# Recognition of an Anoxybacillus DUF2922 protein by an antibody Fv

The target is a DUF2922 domain-containing protein from Anoxybacillus, possibly a single domain of it. Its site combines a largely nonpolar helix face with neighbouring strands and loops. All structures and binding effects described here are computed predictions, not experimental observations.

Target sequence: MKTLELQFVNEEGKTVRLSVDAPRDDVTQIQVANVMDVIIAANVFPSSGGDLMGKKGARLIDTTVTEWTFM

Starting Fv: VH: QVQLVQSGAEVKKPGSSVKVSCKASGGDIDDLVLSWVRQAPGQGLEYLGEVYDALRLANYNKKFKGRVTITADKSTSTAYMELSSLRSEDTAVYYCARYSLDKRTGSINLDYWGQGTMVTVSS VL: DVVMTQSPLSLPVTLGQPASISCRSSQSLVDSYGDNQLNWFQQRPGQSPRRLIYKASNRASGVPDRFSGSGSGTDFTLKISRVEAEDVGVYYCMQTYQGPYTFGQGTKLEIK

Computed backbone of the complex, before any changes:
Amino acid sequence: MKTLELQFVNEEGKTVRLSVDAPRDDVTQIQVANVMDVIIAANVFPSSGGDLMGKKGARLIDTTVTEWTFM
Amino acid sequence: QVQLVQSGAEVKKPGSSVKVSCKASGGDIDDLVLSWVRQAPGQGLEYLGEVYDALRLANYNKKFKGRVTITADKSTSTAYMELSSLRSEDTAVYYCARYSLDKRTGSINLDYWGQGTMVTVSS
Amino acid sequence: DVVMTQSPLSLPVTLGQPASISCRSSQSLVDSYGDNQLNWFQQRPGQSPRRLIYKASNRASGVPDRFSGSGSGTDFTLKISRVEAEDVGVYYCMQTYQGPYTFGQGTKLEIK
Repeated sequence: MKTLELQFVNEEGKTVRLSVDAPRDDVTQIQVANVMDVIIAANVFPSSGGDLMGKKGARLIDTTVTEWTFM
Repeated sequence: QVQLVQSGAEVKKPGSSVKVSCKASGGDIDDLVLSWVRQAPGQGLEYLGEVYDALRLANYNKKFKGRVTITADKSTSTAYMELSSLRSEDTAVYYCARYSLDKRTGSINLDYWGQGTMVTVSS
Repeated sequence: DVVMTQSPLSLPVTLGQPASISCRSSQSLVDSYGDNQLNWFQQRPGQSPRRLIYKASNRASGVPDRFSGSGSGTDFTLKISRVEAEDVGVYYCMQTYQGPYTFGQGTKLEIK
């Protein structure tokens, strides 16, 4: 299962993370950066530490879960 | 420039779902961010949410949380808004609108609007 | 959510006379760059909305110069210097400062 995590910095200097489930397989670093710029300007994602001010980074996380259940 | 063409009018029963399409053409459509706004008869405008197509990231007005899904298909330059569990108060014209960042001015622009899609919910 | 309040809600105007529409926000719309994130839209009868003004005072492309916007912080005004027949419609302010974006109730402009 893949998740794209976007990392922003807010007005208090704290990291704000937005996660996207099942991102496109063909997403590029440039597309991620450009969308993050739009998100900052749009200010549609609230943060307890103020508005989003800048991009910190992004991660593509691929998680595998093995589960055992015991009655 | 950019044109947004929406699907035709729909008549729906309470409890059902509706899916409205919005096809973008002309101009620079690869940086598409599409938002959805509705207008009940004789009422004002109400913002539903938007999709950032490049990342398949959607953000919704919490008033509609759980009932609205906004998606996009880049290969056809089409966005979709699906509203579930329809009620009579969901009767409205639904508009798609493009917004973009003008990096020179820092403005979010809502310059291009679709023609609107009337959705009527009646028993 | 940011509440946008317009006045008047109905505005009958004599052709050729000025019109003025007020919009008040429940909080300041000034962003970190000092810009007011306030927009004005016009909706002519049977048409989709059209952007007139962005950042409180800047005319969008193709908007006649008889339309002007002013104000800062929480109080904003749209003015039409000489109302023409094609100006009939409903005018909305909209904040783009903070999500979810919200609109005023609308002001219906009619010719007396």

Numbering is sequential along each chain, and binder residues are labelled heavy or light. At the start, CDR-H2 lies against target Val35, Val38, Ile39 and nearby nonpolar residues, CDR-H3 covers the helix around target Ala41, and CDR-L3 hydrogen-bonds to target Ala42 and Asn43. Each candidate is made from, and compared with, the best design so far, called the reference.

## CDR-H2 and its surroundings

Should heavy Leu57 to Gln and light Ser32 to Thr be adopted, the target is predicted to be held far more weakly. The leucine rests on target Val20 and Phe45, and the serine on target Met53. The candidate cannot be placed reliably. An amide plausibly suits the leucine's nonpolar patch poorly, but either swap could be responsible.

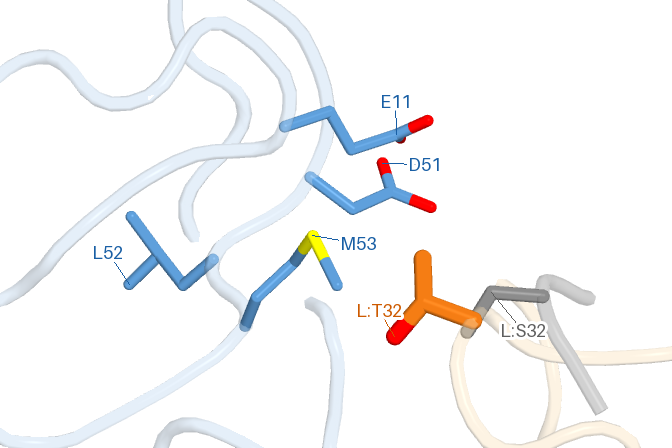
Light Ser32 to Thr, with the old side chain gray, the new one orange, and target Glu11, Asp51, Leu52 and Met53 blue. Dashes in these pictures mark polar contacts in a single prediction; the text goes by what most predictions agree on, which may be fewer bonds.

For heavy Tyr52 to Lys, predicted binding points steeply downward. The ring covers target Val35, Val38 and Ile39, whereas lysine yields no dependable pose. Losing a broad face and bringing charge to a nonpolar surface probably explains the fall.

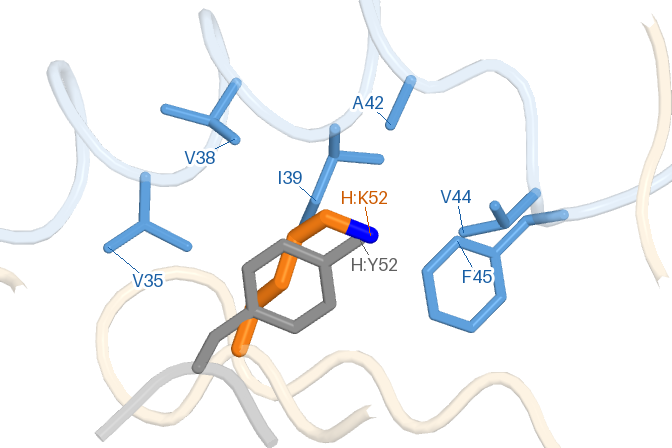
Heavy Tyr52 to Lys, laid onto the earlier pose, near target Val35, Val38 and Ile39.

Heavy Asp53 to Gln comes with heavy Arg56 to Val, and the computed outcome is essentially no change. The aspartate's salt bridge to target Arg24 goes, as does the arginine's packing there, while heavy Leu55 gains target Val27. The lost contacts seem dispensable or compensated, and the reference stays.

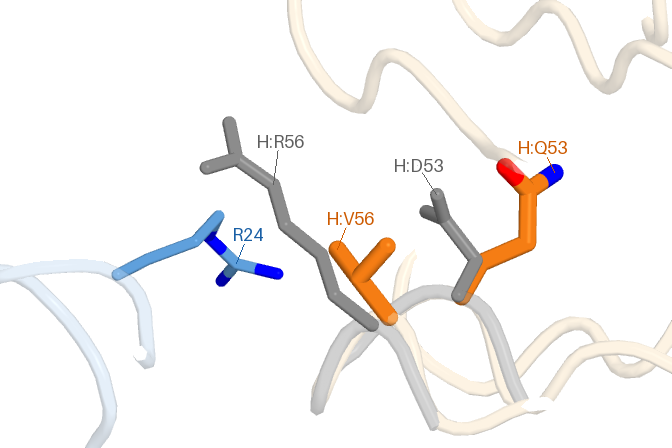
Heavy Asp53 to Gln and Arg56 to Val beside target Arg24.

There is reason to expect that heavy Asn59 to Met weakens binding. Asparagine lies against target Phe45. Methionine might seem a natural partner for that ring, but its pose is uncertain, leaving the decline unexplained.

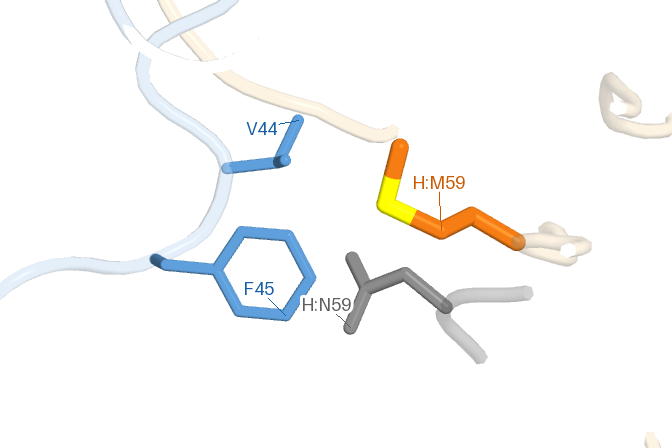
Heavy Asn59 to Met near target Val44 and Phe45.

With heavy Asn59 to Asp, the binder likely ranks below the reference. No trustworthy pose emerges. Aspartate is about the size of asparagine, which suggests that charge, or loss of the amide, is unwelcome beside target Phe45.

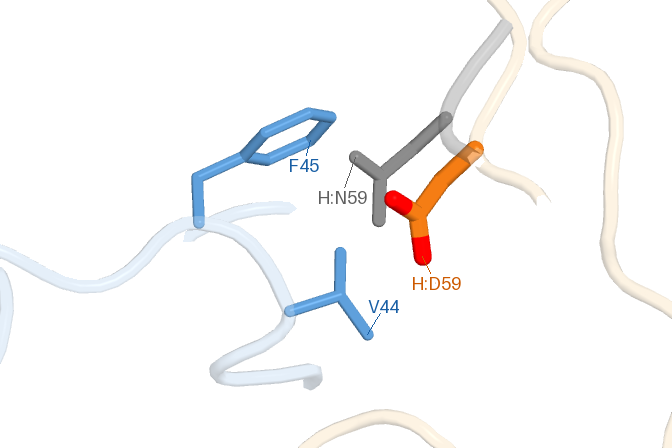
Heavy Asn59 to Asp near target Val44 and Phe45.

## The helix end and CDR-L3

Should heavy Glu50 to Tyr and light Thr96 to Phe be adopted, the modelled hold becomes far weaker. The original residues only graze target Val44 and Ala42, respectively. Two added rings may crowd this region, although no reliable pose confirms it.

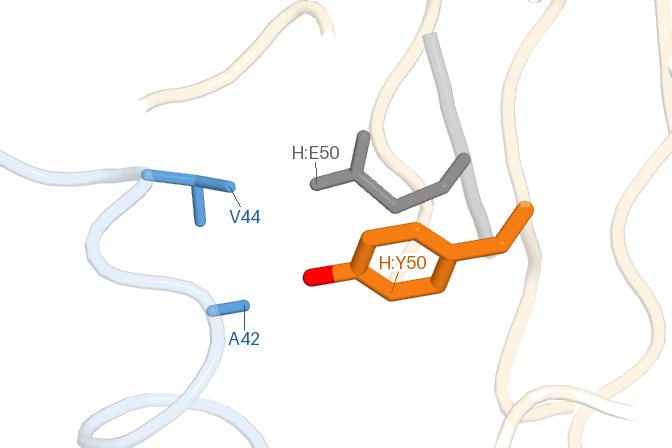
Heavy Glu50 to Tyr near target Ala42 and Val44.

For light Tyr97 to Arg, the predicted direction is upward. Tyrosine contributes a backbone hydrogen bond with target Asn43, whereas arginine forms a salt bridge with target Asp51. The long, positive side chain appears to complement this acidic loop position, and the candidate becomes the reference.

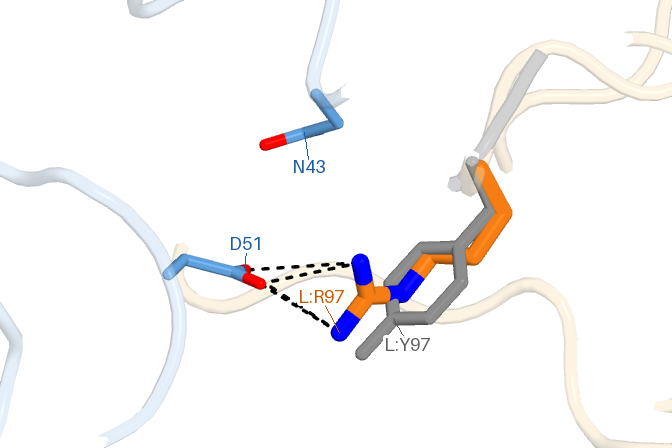
Light Tyr97 to Arg with target Asn43 and Asp51.

## The helix face and adjoining surfaces

Heavy Leu55 to Ile is paired with heavy Gly106 to Arg, and the computed outcome is an improvement. Leucine touches target Leu4, Leu6, Val32 and Val35, while isoleucine, branched nearer the backbone, keeps Leu4 and Val35. Neither residue at heavy 106 makes a lasting contact. The contacts do not explain the gain or assign it to one swap, and both are carried forward.

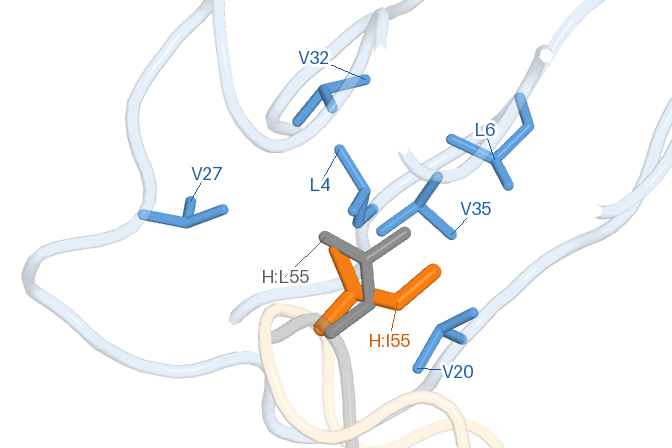
Heavy Leu55 to Ile among target Leu4, Leu6, Val32 and Val35.

Heavy Tyr52 to Phe with heavy Arg56 to Gly is expected to make binding neither stronger nor weaker. Phenylalanine keeps the ring's contacts and adds target Val44, while glycine gives up target Arg24. Other heavy residues gain contacts around target Ala42 and Val44, but light Ser32 loses target Glu11 and Asp51. The ring seems to matter more than its hydroxyl. Neither swap is kept.

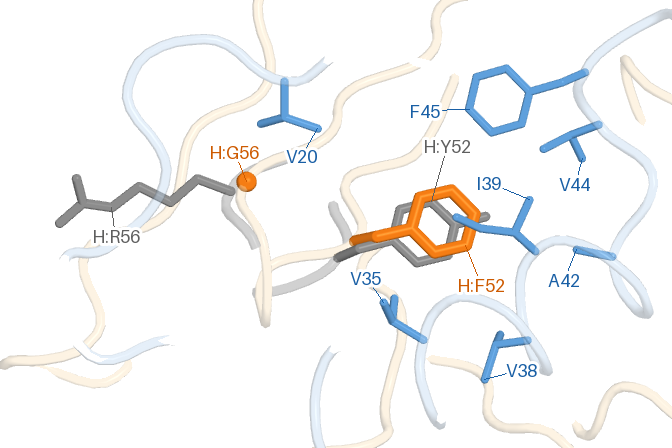
Heavy Tyr52 to Phe and Arg56 to Gly near target Val20, Val35, Ile39 and Phe45.

With heavy Tyr99 to Asp and heavy Ile108 to Val, the binder likely ranks alongside the reference, which stays. The tyrosine's glancing contacts vanish, and the shorter valine only brushes target Ala41 and Ala42. Heavy Leu101 also loses target Asp37. New packing by heavy Val33 on target Val38 and heavy Asn59 on target Val44 may compensate.

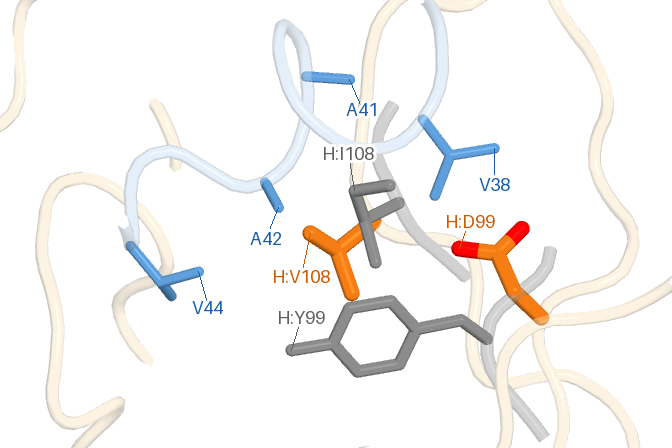
Heavy Tyr99 to Asp and Ile108 to Val near target Val38, Ala41 and Ala42.

## Around the target's Asn43 and Phe45

Should light Gln98 to Thr be adopted, the target is predicted to be held about equally tightly. Both residues merely skim target Asn43, so little seems to depend on this side chain. Glutamine stays.

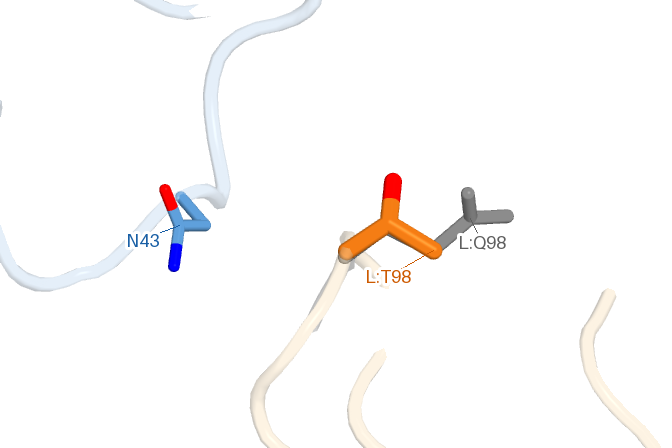
Light Gln98 to Thr beside target Asn43.

For heavy Arg56 to Tyr with heavy Asn59 to Leu, computed binding moves sharply downward. The new residues still meet target Arg24 and Phase45's aromatic ring, but heavy Tyr52 and Leu57 both lose that ring, despite gains elsewhere. Disturbed packing around target Phe45 is a plausible cause, although the swaps are not separated.

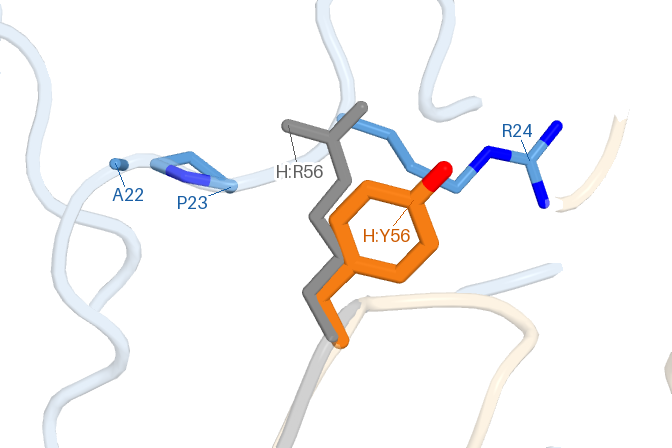
Heavy Arg56 to Tyr beside target Ala22, Pro23 and Arg24.

Heavy Leu57 is changed to Asn, and the predicted outcome is a decline. Asparagine keeps target Val20 but loses Phe45, and a salt bridge from heavy Asp53 to target Arg24 does not make up the difference. Like the earlier glutamine candidate, this suggests a need for nonpolar surface here.

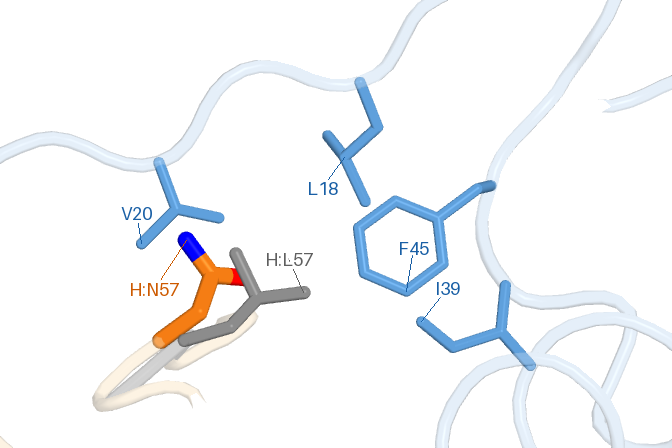
Heavy Leu57 to Asn among target Leu18, Val20, Ile39 and Phe45.

There is reason to expect that heavy Asn59 to Asp, now on the updated reference, again weakens binding. Aspartate touches target Val44 as well as Phe45, but light Tyr33 loses target Met53 and light Thr96 loses its backbone hydrogen bond with target Asn43. A local gain in contact can evidently accompany losses across the interface.

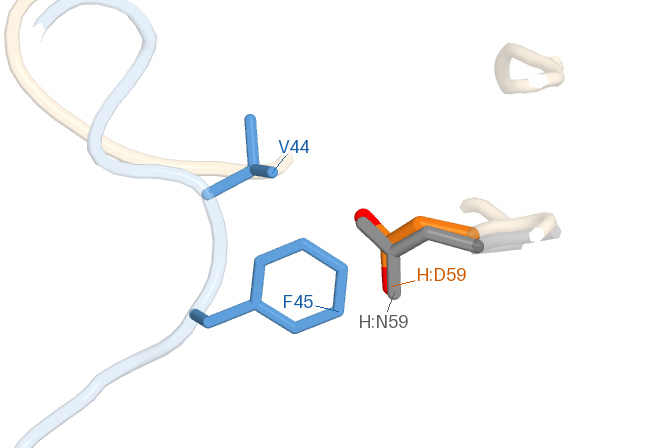
Heavy Asn59 to Asp beside target Val44 and Phe45.

## Around the target's Arg24

With heavy Asp30 to His, the binder likely ranks level with the reference. Aspartate scarcely reaches target Gln31, whereas histidine rests on target Arg24 and hydrogen-bonds to it. Heavy Lys74 loses its packing on that arginine, perhaps making an even trade, and the swap is not kept.

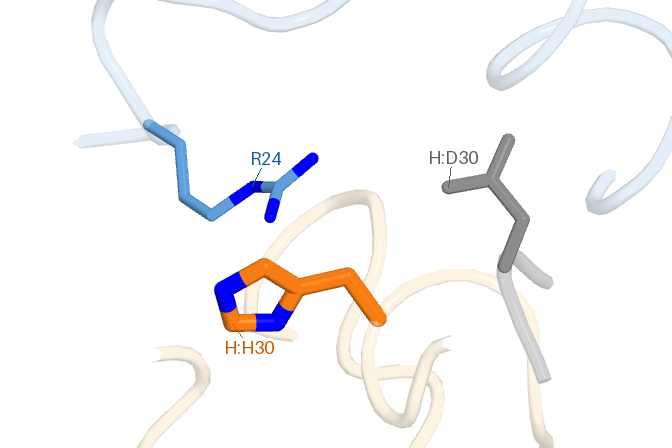
Heavy Asp30 to His beside target Arg24, with the old binder laid onto the new pose.

Should heavy Arg56 to Glu be adopted, the modelled hold stays about the same. Glutamate keeps the packing on target Arg24 and removes a close pairing of positive charges, while heavy Ala54 gains a backbone hydrogen bond there. The repulsion apparently costs little, and arginine remains.

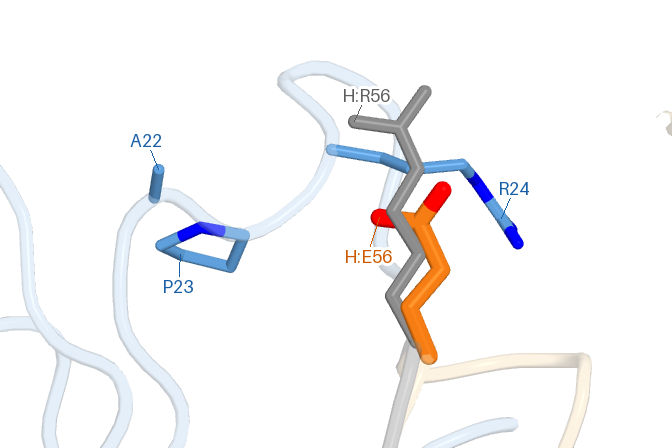
Heavy Arg56 to Glu beside target Ala22, Pro23 and Arg24.

For heavy Asp53 to Pro, predicted binding moves upward. In this reference the aspartate hardly meets target Arg24. With proline, the position makes a backbone hydrogen bond to that arginine, heavy Asp30 forms a salt bridge with it, and heavy Tyr99 settles against target Ala42. Proline restricts the backbone and may steady a favorable loop shape. The swap is kept.

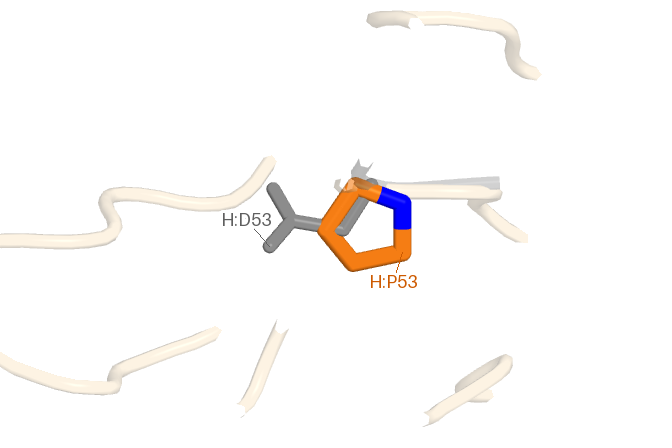
Heavy Asp53 to Pro, with no target residue close enough to be drawn.

## The interface as a whole

The best design carries light Tyr97 to Arg with heavy Asp53 to Pro, Leu55 to Ile and Gly106 to Arg. It ranks far above the start in predicted binding, and its interface is modelled with confidence.

Final Fv: VH: QVQLVQSGAEVKKPGSSVKVSCKASGGDIDDLVLSWVRQAPGQGLEYLGEVYPAIRLANYNKKFKGRVTITADKSTSTAYMELSSLRSEDTAVYYCARYSLDKRTRSINLDYWGQGTMVTVSS VL: DVVMTQSPLSLPVTLGQPASISCRSSQSLVDSYGDNQLNWFQQRPGQSPRRLIYKASNRASGVPDRFSGSGSGTDFTLKISRVEAEDVGVYYCMQTRQGPYTFGQGTKLEIK

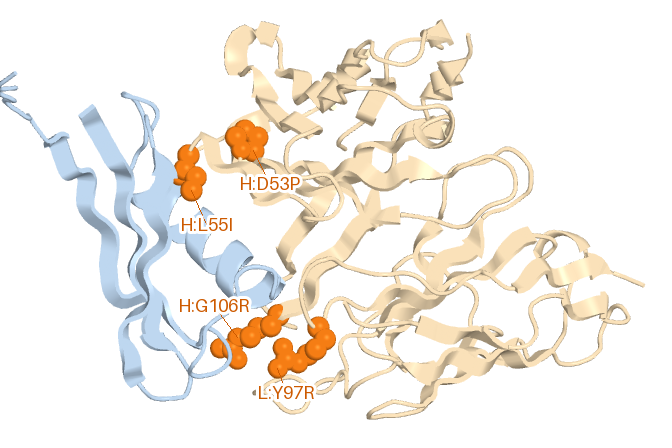
The final complex, with the target pale blue, the binder pale orange and side chains that differ from the start as orange spheres.

The predictions favor a nonpolar core in CDR-H2: an aromatic ring at heavy 52 against the helix, a branched aliphatic residue at heavy 55 near target Leu4 and Val35, and leucine at heavy 57 across target Val20 and Phe45. Beside them, heavy 59 does best with the small, neutral amide of asparagine.

Around this core, they favor arginine at light 97 facing target Asp51, and proline at heavy 53, with heavy Asp30 pairing with target Arg24. CDR-H3 covers the helix end, and CDR-L3 keeps its hydrogen bonds to target Ala42 and Asn43. Heavy Ile55 and Arg106 are supported only as a pair, while heavy 30, heavy 56 and light 98 allow some variation.

They disfavor lysine at heavy 52, polar amides at heavy 57, acidic or larger nonpolar residues at heavy 59, and bulky rings introduced together at heavy 50 and light 96.